User: The target is a sensor histidine kinase from Streptosporangiaceae, and the binder is a small designed protein.
Target sequence: MHDVVAHRVSLMVLHAGALEVNAPDARTAEAAALIGGVGREALTNLREVLGVLRSPDPVRGPQPTLADLDRLLDQSRALGIVVNRHDEGRPRPLPPTAERTAYRVVQEALTNVHKHAGDAETDVYVRYRPAELEVLVRNGSSAVADGDLPGSGWGLVGLRERVELAGGRLAAGPRDEGGFQVLAGIPAA
Starting binder sequence: SEEERELAREMLLEMLKELIEILKEYFPDPEEVEEIAEEAEEEAKKGGPLAIAKAIAKLLYMVFRGQ

Predicted structure:
Amino acid sequence: MHDVVAHRVSLMVLHAGALEVNAPDARTAEAAALIGGVGREALTNLREVLGVLRSPDPVRGPQPTLADLDRLLDQSRALGIVVNRHDEGRPRPLPPTAERTAYRVVQEALTNVHKHAGDAETDVYVRYRPAELEVLVRNGSSAVADGDLPGSGWGLVGLRERVELAGGRLAAGPRDEGGFQVLAGIPAA
Amino acid sequence: SEEERELAREMLLEMLKELIEILKEYFPDPEEVEEIAEEAEEEAKKGGPLAIAKAIAKLLYMVFRGQ
């Protein structure tokens, strides 16, 4: 990704922020907030790649944690998806890699819901197990064609690789009741 | 006012056009970029500011998810 692209996206995020503050109605404010949020995440991803290449600095940059998960879910809710979060087990501090991997699983699953089933009710389960963190994202059926599976052939391949590099497992597929689900188990001892 | 709402909508449409131009200029597969752009423009034709924002968000998600 080129520095020119990052600069132009930064300007877009700046303009979205100004529009959010000066929005003429609530829907415009929601639209501007969505653009700003997604744009900042895109820039963060770009800066992480560039930061690794440019800086050996041991500074711990901002990595998403499970505390950031509510913000991610709120972005999806602003786009019209009913998202319910379910926490199971006793929350505990986890290795940063495990929290980042879990966040990316939810992020990718929600992206696929937005692309293929933009108003489907979605449930996100965060399950603290003794030796792993389990994350499950399930969406209901939508008007999207029954034969097309969200994320098949794109997005999920890279995600599976990231989960497996973290020592985890990822399973994704259609639900018996219709809709789709993504399940990841991530070592967290 | 309605004038303010139209200006905001025009600003969102300009953001969409700018993002599409970024994609066309900097991504290697022009056929894929054109498909993505057509989908984004169709979504934006729904006319509301949220529809335009969804189109922009989809482009950002697709472009920046780690190719």
Everything said here about structure or binding is a computer estimate from predicted complexes; none of it has been measured. The first design makes two changes to that starting binder, R5->H and K54->L. What's the binding verdict on the pair?

Reply: In the parent, the binder's R5, on helix 1, rests against the target's P24 and D25. Its K54, on helix 3, lies along the target's L79. Unfavorable: the predicted binding is weaker, so the parent stays. H5 keeps P24 but loses D25, while L54 only grazes L34, A78 and L79. A likely factor is charge, since arginine suits an acidic D25 better than histidine does, but the two changes can't be separated.

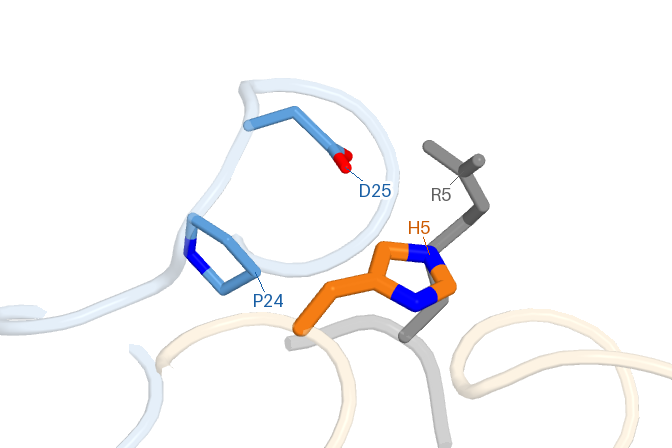
Close-up of R5->H near the target's P24 and D25, with the old side chain in gray, the new one in orange and the target's residues in blue. Dashes in these pictures mark polar contacts in a single prediction; the text goes by what most predictions agree on, which may be fewer bonds.

User: Keep K54->L, but pair it with F27->S on the same parent. Is that a gain-of-affinity combination?

Reply: F27 sits in a loop of the binder and has no lasting contact with the target. K54 is the lysine beside the target's L79. No, the pair is predicted to reduce affinity, and by a lot. The model no longer settles on a trustworthy placement of the binder, so there are no new contacts to read. Serine is small and polar where phenylalanine was large and greasy, which may unsettle the binder itself, though that is a guess.

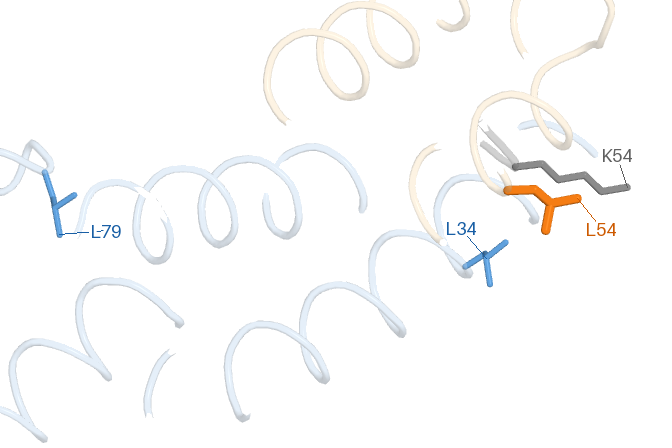
Close-up of K54->L with the target's L34 and L79.

User: Now A8->F and Y26->D, again on the starting binder. Harmful or helpful?

Reply: Both residues are on helix 1. A8 is a small side chain against the target's P24, and Y26 lies against V4 and V5 of the target. Harmful, apparently, and severely so in the prediction. The binder loses its well-defined position on the target. A8->F puts a bulky ring where a very small side chain fitted, and Y26->D puts a charge beside two valines; either could matter, and this design alone can't say which.

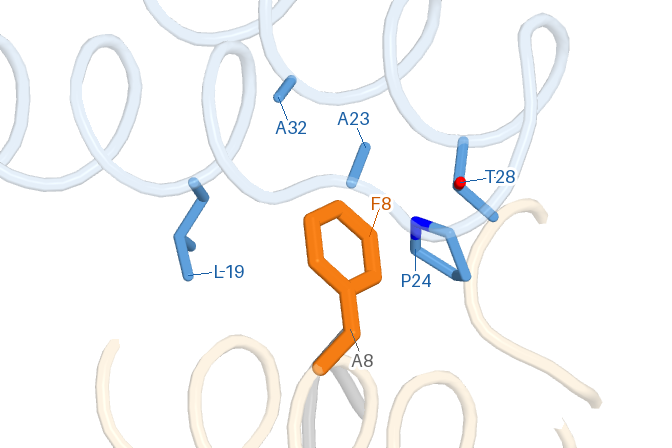
Close-up of A8->F with the target's L19, A23, P24, T28 and A32.

User: Suppose someone swapped in E25->D and L60->E together. Would that be an upgrade for binding?

Reply: E25, on helix 1, forms a salt bridge with the target's R8. L60, on helix 3, rests against the target's V38. No, a steep downgrade in the predictions, and the parent is kept. Once more the modelled complex has no dependable arrangement. The likelier trouble is L60->E, which sets a negative charge against a greasy surface, whereas aspartate keeps the charge of E25 on a shorter side chain. That remains an inference, because neither change is tested alone.

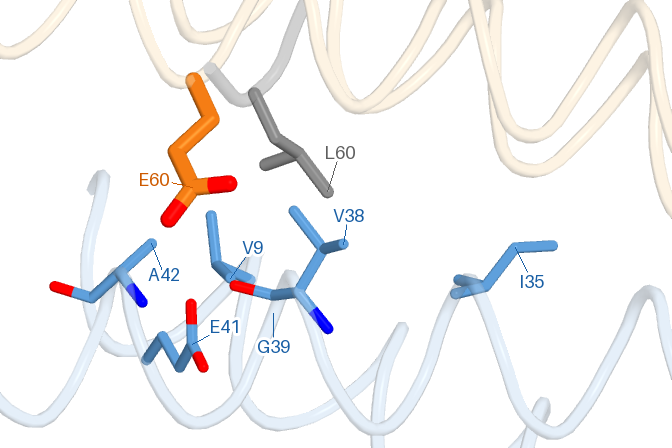
Close-up of L60->E, laid onto the earlier design's pose, with the target's V9, I35, V38, G39, E41 and A42.

User: What's the verdict on Y26->N with R65->M?

Reply: Y26 touches the target's V4 and V5. R65, on helix 3, contacts E108, T111 and W154 of the target and forms a salt bridge with E108. Indifferent: no real change in predicted binding, so the parent stays. N26 still reaches V5, and M65 turns to the target's E41 and Q107. The binder's Y61 picks up a hydrogen bond to S76, while P49 loses T28 and L60 loses V38. Methionine's new contacts may offset the lost salt bridge, or one change may mask the other.

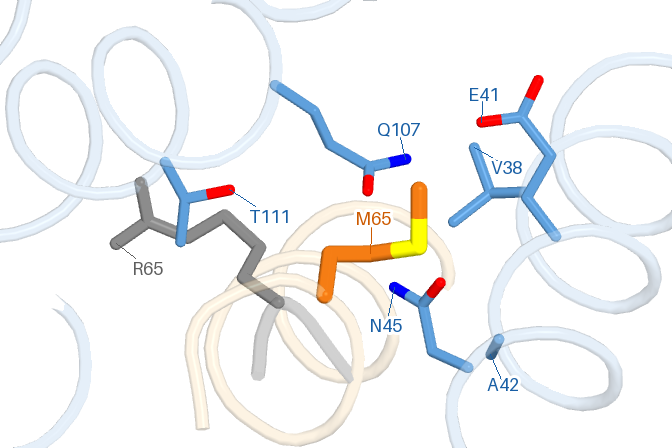
Close-up of R65->M, with the old binder laid onto the new pose, and the target's V38, E41, A42, N45, Q107 and T111.

User: Is L50->V plus A53->P a gain-of-affinity combination?

Reply: Both sit on helix 3. L50 just brushes the target's R27 and A31, while A53 is tucked against A31 and I35. No, it is predicted to reduce affinity. V50 grazes only R27, P53 keeps A31 but gives up I35, and the binder's P49 loses T28, although E18 gains M12. Proline fits poorly within a helix, so A53->P is a reasonable suspect, but the shorter valine may contribute.

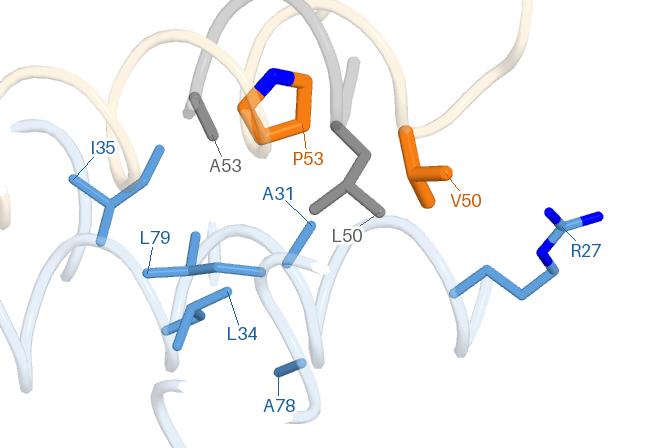
Close-up of A53->P and L50->V with the target's R27, A31, L34, I35, A78 and L79.

User: Y26->N comes back, this time with F64->Y. Harmful or helpful?

Reply: Y26 still sits on the target's V4 and V5. F64, near the end of helix 3, lies against V5, A42 and L46 of the target. Neither, apparently; predicted binding is about the same. N26 touches M1 and V5. Y64 contacts A42 and N45 and hydrogen-bonds to the backbone of A42, and the binder's M11 gains L19. Tyrosine keeps the aromatic ring and adds a polar group, which seems to be tolerated here.

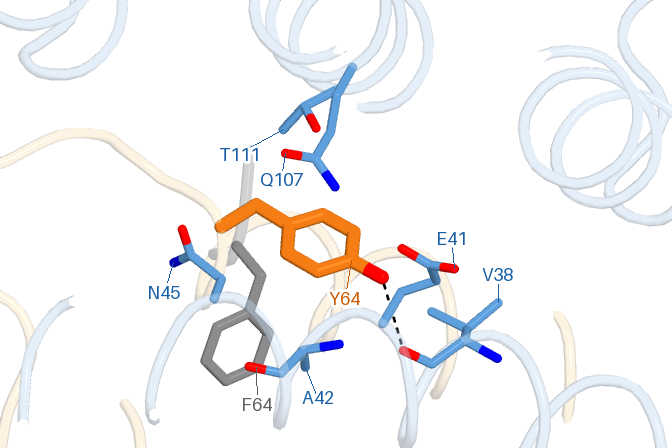
Close-up of F64->Y, with the old binder laid onto the new pose, and the target's V38, E41, A42, N45, Q107 and T111.

User: Suppose someone swapped in Y26->D alone. Would that be an upgrade?

Reply: The parent's Y26 has the same two valine contacts, V4 and V5. No, more of a wash in the predictions. D26 keeps V5, the binder's L50 gains E30 and A31, and A57 loses L34. This end of helix 1 seems not to depend on the tyrosine. It also sheds light on the earlier pair: if Y26->D alone costs little, A8->F probably accounts for most of that collapse.

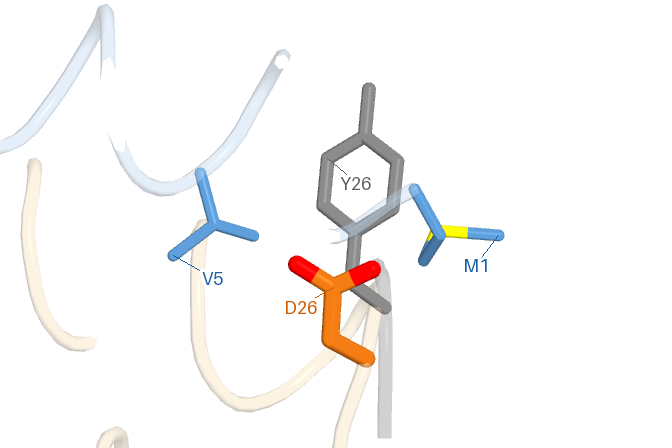
Close-up of Y26->D, with the old binder laid onto the new pose, and the target's M1 and V5.

User: Next, M62->I with F64->Q. What's the verdict?

Reply: Both are on helix 3. M62 rests on the target's K115, and F64 is the ring against V5, A42 and L46. Favorable: stronger predicted binding, so this design becomes the parent. I62 has no lasting target contact, while Q64 sits against A42 and N45 and hydrogen-bonds to N45. Elsewhere, the binder's M15 gains I35, E18 gains M12 and L50 gains E30. A polar side chain beside a polar asparagine is a plausible reason, but the credit belongs to the pair.

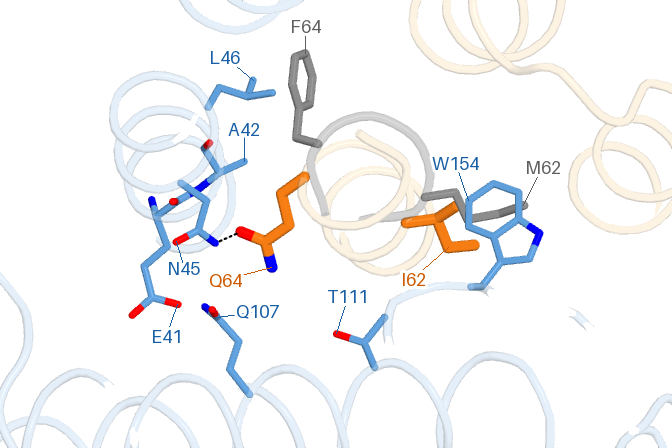
Close-up of F64->Q and M62->I with the target's E41, A42, N45, L46, Q107, T111 and W154.

User: On that new parent, is L50->Y a gain-of-affinity substitution?

Reply: L50 now lies against the target's E30 and A31. No, it is predicted to reduce affinity sharply. Y50 contacts R27 and A31 instead. I62 does gain K115 and Q64 gains E41, but on helix 1 the binder's R5 loses D25 and M15 loses M12 and A16. This change stands alone, so the loss is its own. The larger ring probably doesn't fit without disturbing contacts elsewhere.

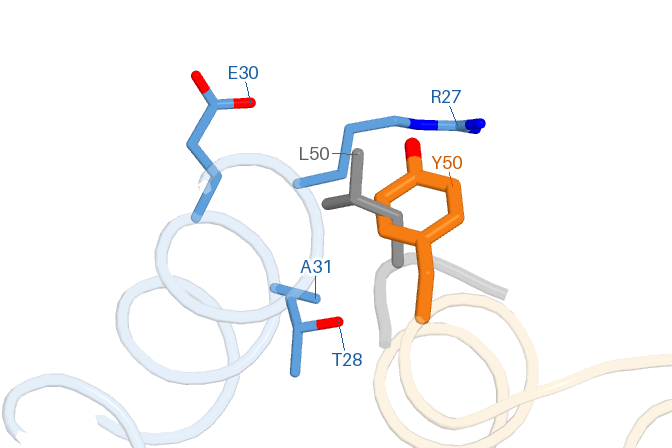
Close-up of L50->Y with the target's R27, T28, E30 and A31.

User: L60->Y and Q64->R, together on the same parent. Harmful or helpful?

Reply: L60 sits against the target's V9, V38 and G39. Q64 holds A42 and N45, with its hydrogen bond to N45. Harmful, apparently, and by a wide margin in the prediction. The model can't place the binder reliably, so no new contacts can be trusted. Tyrosine is bulkier and more polar than the leucine it replaces, and arginine is larger than glutamine and charged; which one does the damage is unresolved.

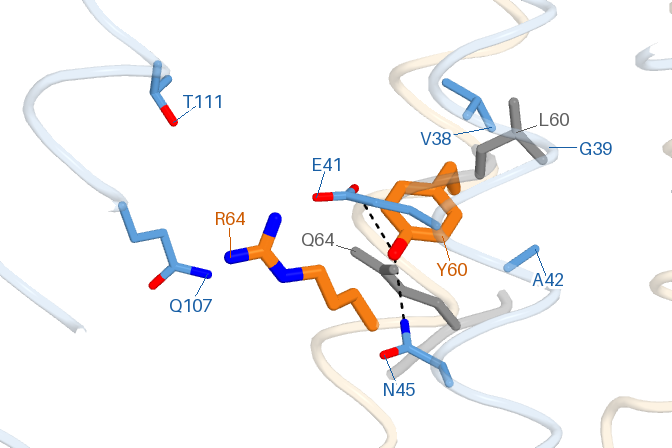
Close-up of L60->Y and Q64->R with the target's V38, G39, E41, A42, N45, Q107 and T111.

User: Suppose someone swapped in K54->L and Y61->E. An upgrade for binding?

Reply: In this parent K54 lies along the target's L79 and hydrogen-bonds to the backbone of A78. Y61, also on helix 3, touches V38, L79, T111 and H114 and hydrogen-bonds to Q75. No, a downgrade, by the predictions. The binder shifts on the target: L54 merely skims L34, and E61 has no lasting contact. The binder's I56 and L60 gain M12, while E18 loses it. Glutamate can't replace tyrosine's broad nonpolar contact, a likely part of the loss, with K54->L possibly adding to it.

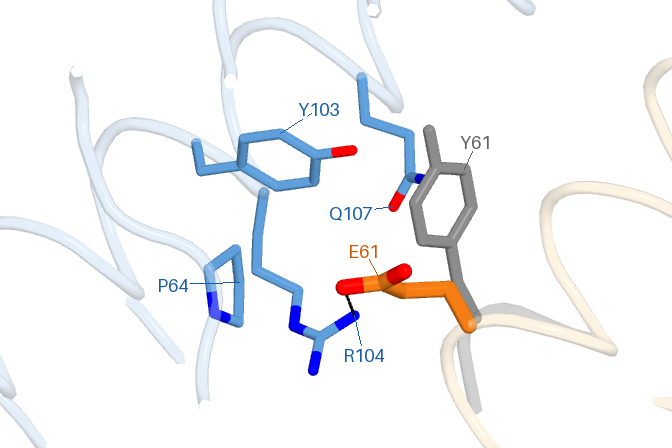
Close-up of Y61->E, with the old binder laid onto the new pose, and the target's P64, Y103, R104 and Q107.

User: What's the verdict on L12->Y with L50->Y?

Reply: L12, on helix 1, rests on the target's L19, and L50 on E30 and A31. Unfavorable: much weaker predicted binding. The complex has no reliable modelled arrangement. L50->Y is already very costly by itself, so its bulk is explanation enough, and the pair says little about L12->Y.

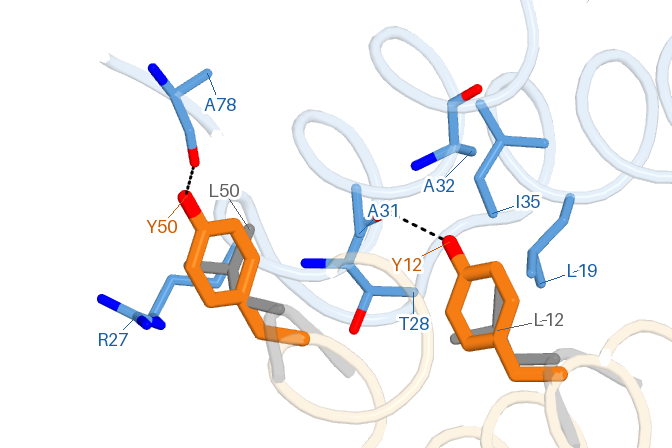
Close-up of L12->Y and L50->Y with the target's L19, R27, T28, A31, A32, I35 and A78.

User: Is Y61->I, on its own, a gain-of-affinity substitution?

Reply: The tyrosine touches the target's V38, L79, T111 and H114, with a hydrogen bond to Q75. Yes, affinity is predicted to improve, and this design becomes the parent. I61 keeps T111 and H114 but gives up the rest, and the binder's I62 gains K115. The contacts don't really explain the gain. Perhaps a compact, greasy side chain simply sits more easily here than a large one with a polar group.

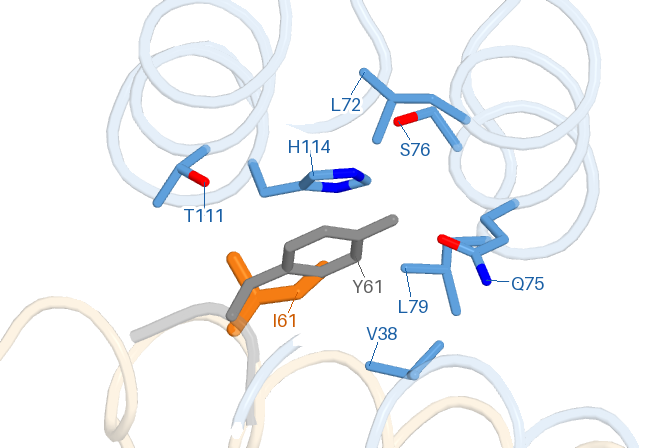
Close-up of Y61->I with the target's V38, L72, Q75, S76, L79, T111 and H114.

User: With I61 in place, add L50->E and R65->F. Harmful or helpful?

Reply: L50 lies on the target's E30 and A31. R65 touches E108 and T111 and forms its salt bridge with E108. Harmful, apparently, with a large predicted loss. E50 does form a salt bridge with R27, and F65 covers Q107, E108 and T111. But the binder's M15 loses A16, P49 loses R27 and A57 loses V38. One likely cost is that phenylalanine can't pair with E108's charge; the new bridge at R27 evidently doesn't make up the total.

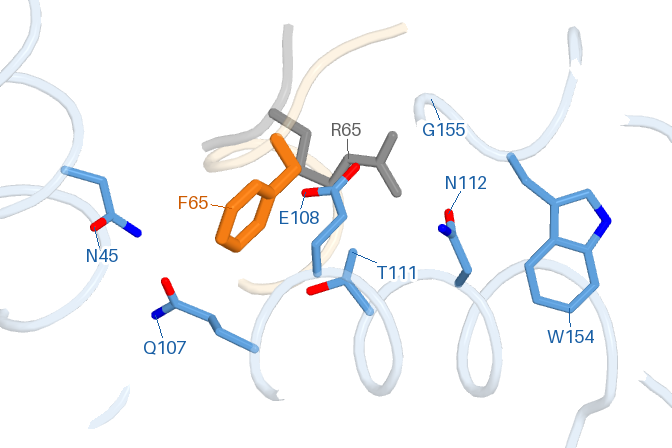
Close-up of R65->F with the target's N45, Q107, E108, T111, N112, W154 and G155.

User: Suppose someone swapped in K58->R and R65->F instead. Would that be an upgrade?

Reply: K58, on helix 3, barely meets the target's H114, and R65 has the same E108 and T111 contacts and salt bridge. No, a downgrade in the predictions, so the parent stands. R58 does better on paper, touching L79 and H114 and hydrogen-bonding to H114's backbone, and the binder's E32 gains a hydrogen bond to H116. F65 moves to N45 and Q107, and Q64 loses N45. The lost charge pairing with E108 is again a plausible cause, though the changes came together.

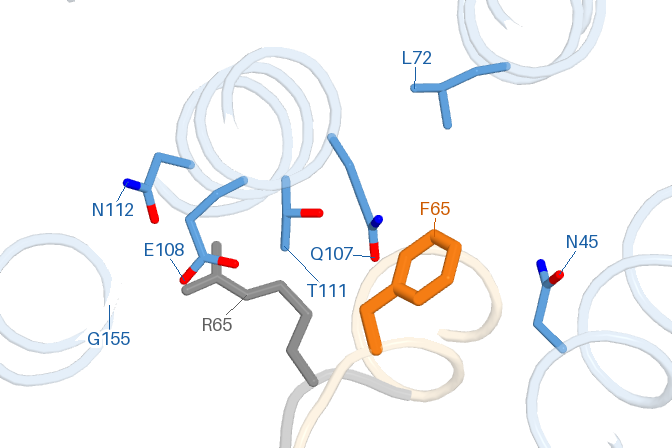
Close-up of R65->F with the target's N45, L72, Q107, E108, T111, N112 and G155.

User: So which design is best overall?

Reply: The one carrying Y61->I on top of M62->I and F64->Q. It is predicted to bind far better than the starting binder, and its modelled interface is well defined.
Final binder sequence: SEEERELAREMLLEMLKELIEILKEYFPDPEEVEEIAEEAEEEAKKGGPLAIAKAIAKLLIIVQRGQ

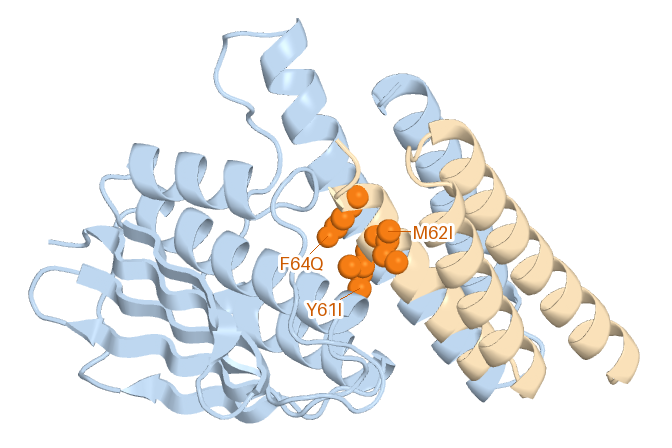
The whole final complex, with the target in pale blue, the binder in pale orange and the side chains that differ from the start as orange spheres.

User: What does this target want from a binder?

Reply: The predictions favor two helices that press mostly greasy side chains onto the target, with charges placed at a few points. On helix 1, L12, M15, L19 and I22 meet a surface that includes the target's L19, M12, A16 and V5, while E18 and E25 pair with R8. Those roles are read from the contacts, not established by single changes. Position 8 should stay small, since phenylalanine probably caused a collapse there. Position 26 is forgiving: asparagine and aspartate cost little.

On helix 3, keep leucine at 50. Tyrosine fails there alone, and valine and glutamate appear only in losing pairs. Leucine at 60 and alanine at 53 also look worth keeping, though their replacements were always tested in company. K54 deserves caution too: leucine there is in a losing pair every time. Position 61 favors isoleucine over tyrosine, and glutamate looks poor. Position 64 accepts tyrosine and seems to suit glutamine beside N45, while arginine sits in a failed pair.

At 65, arginine's pairing with E108 looks useful, as both designs with phenylalanine lose. It may not be essential, because methionine passes without clear harm in one pair. In short, the predictions advise against bulk at tight spots, charge against greasy patches, and proline within helix 3. They also show that a new salt bridge or hydrogen bond doesn't guarantee a better design.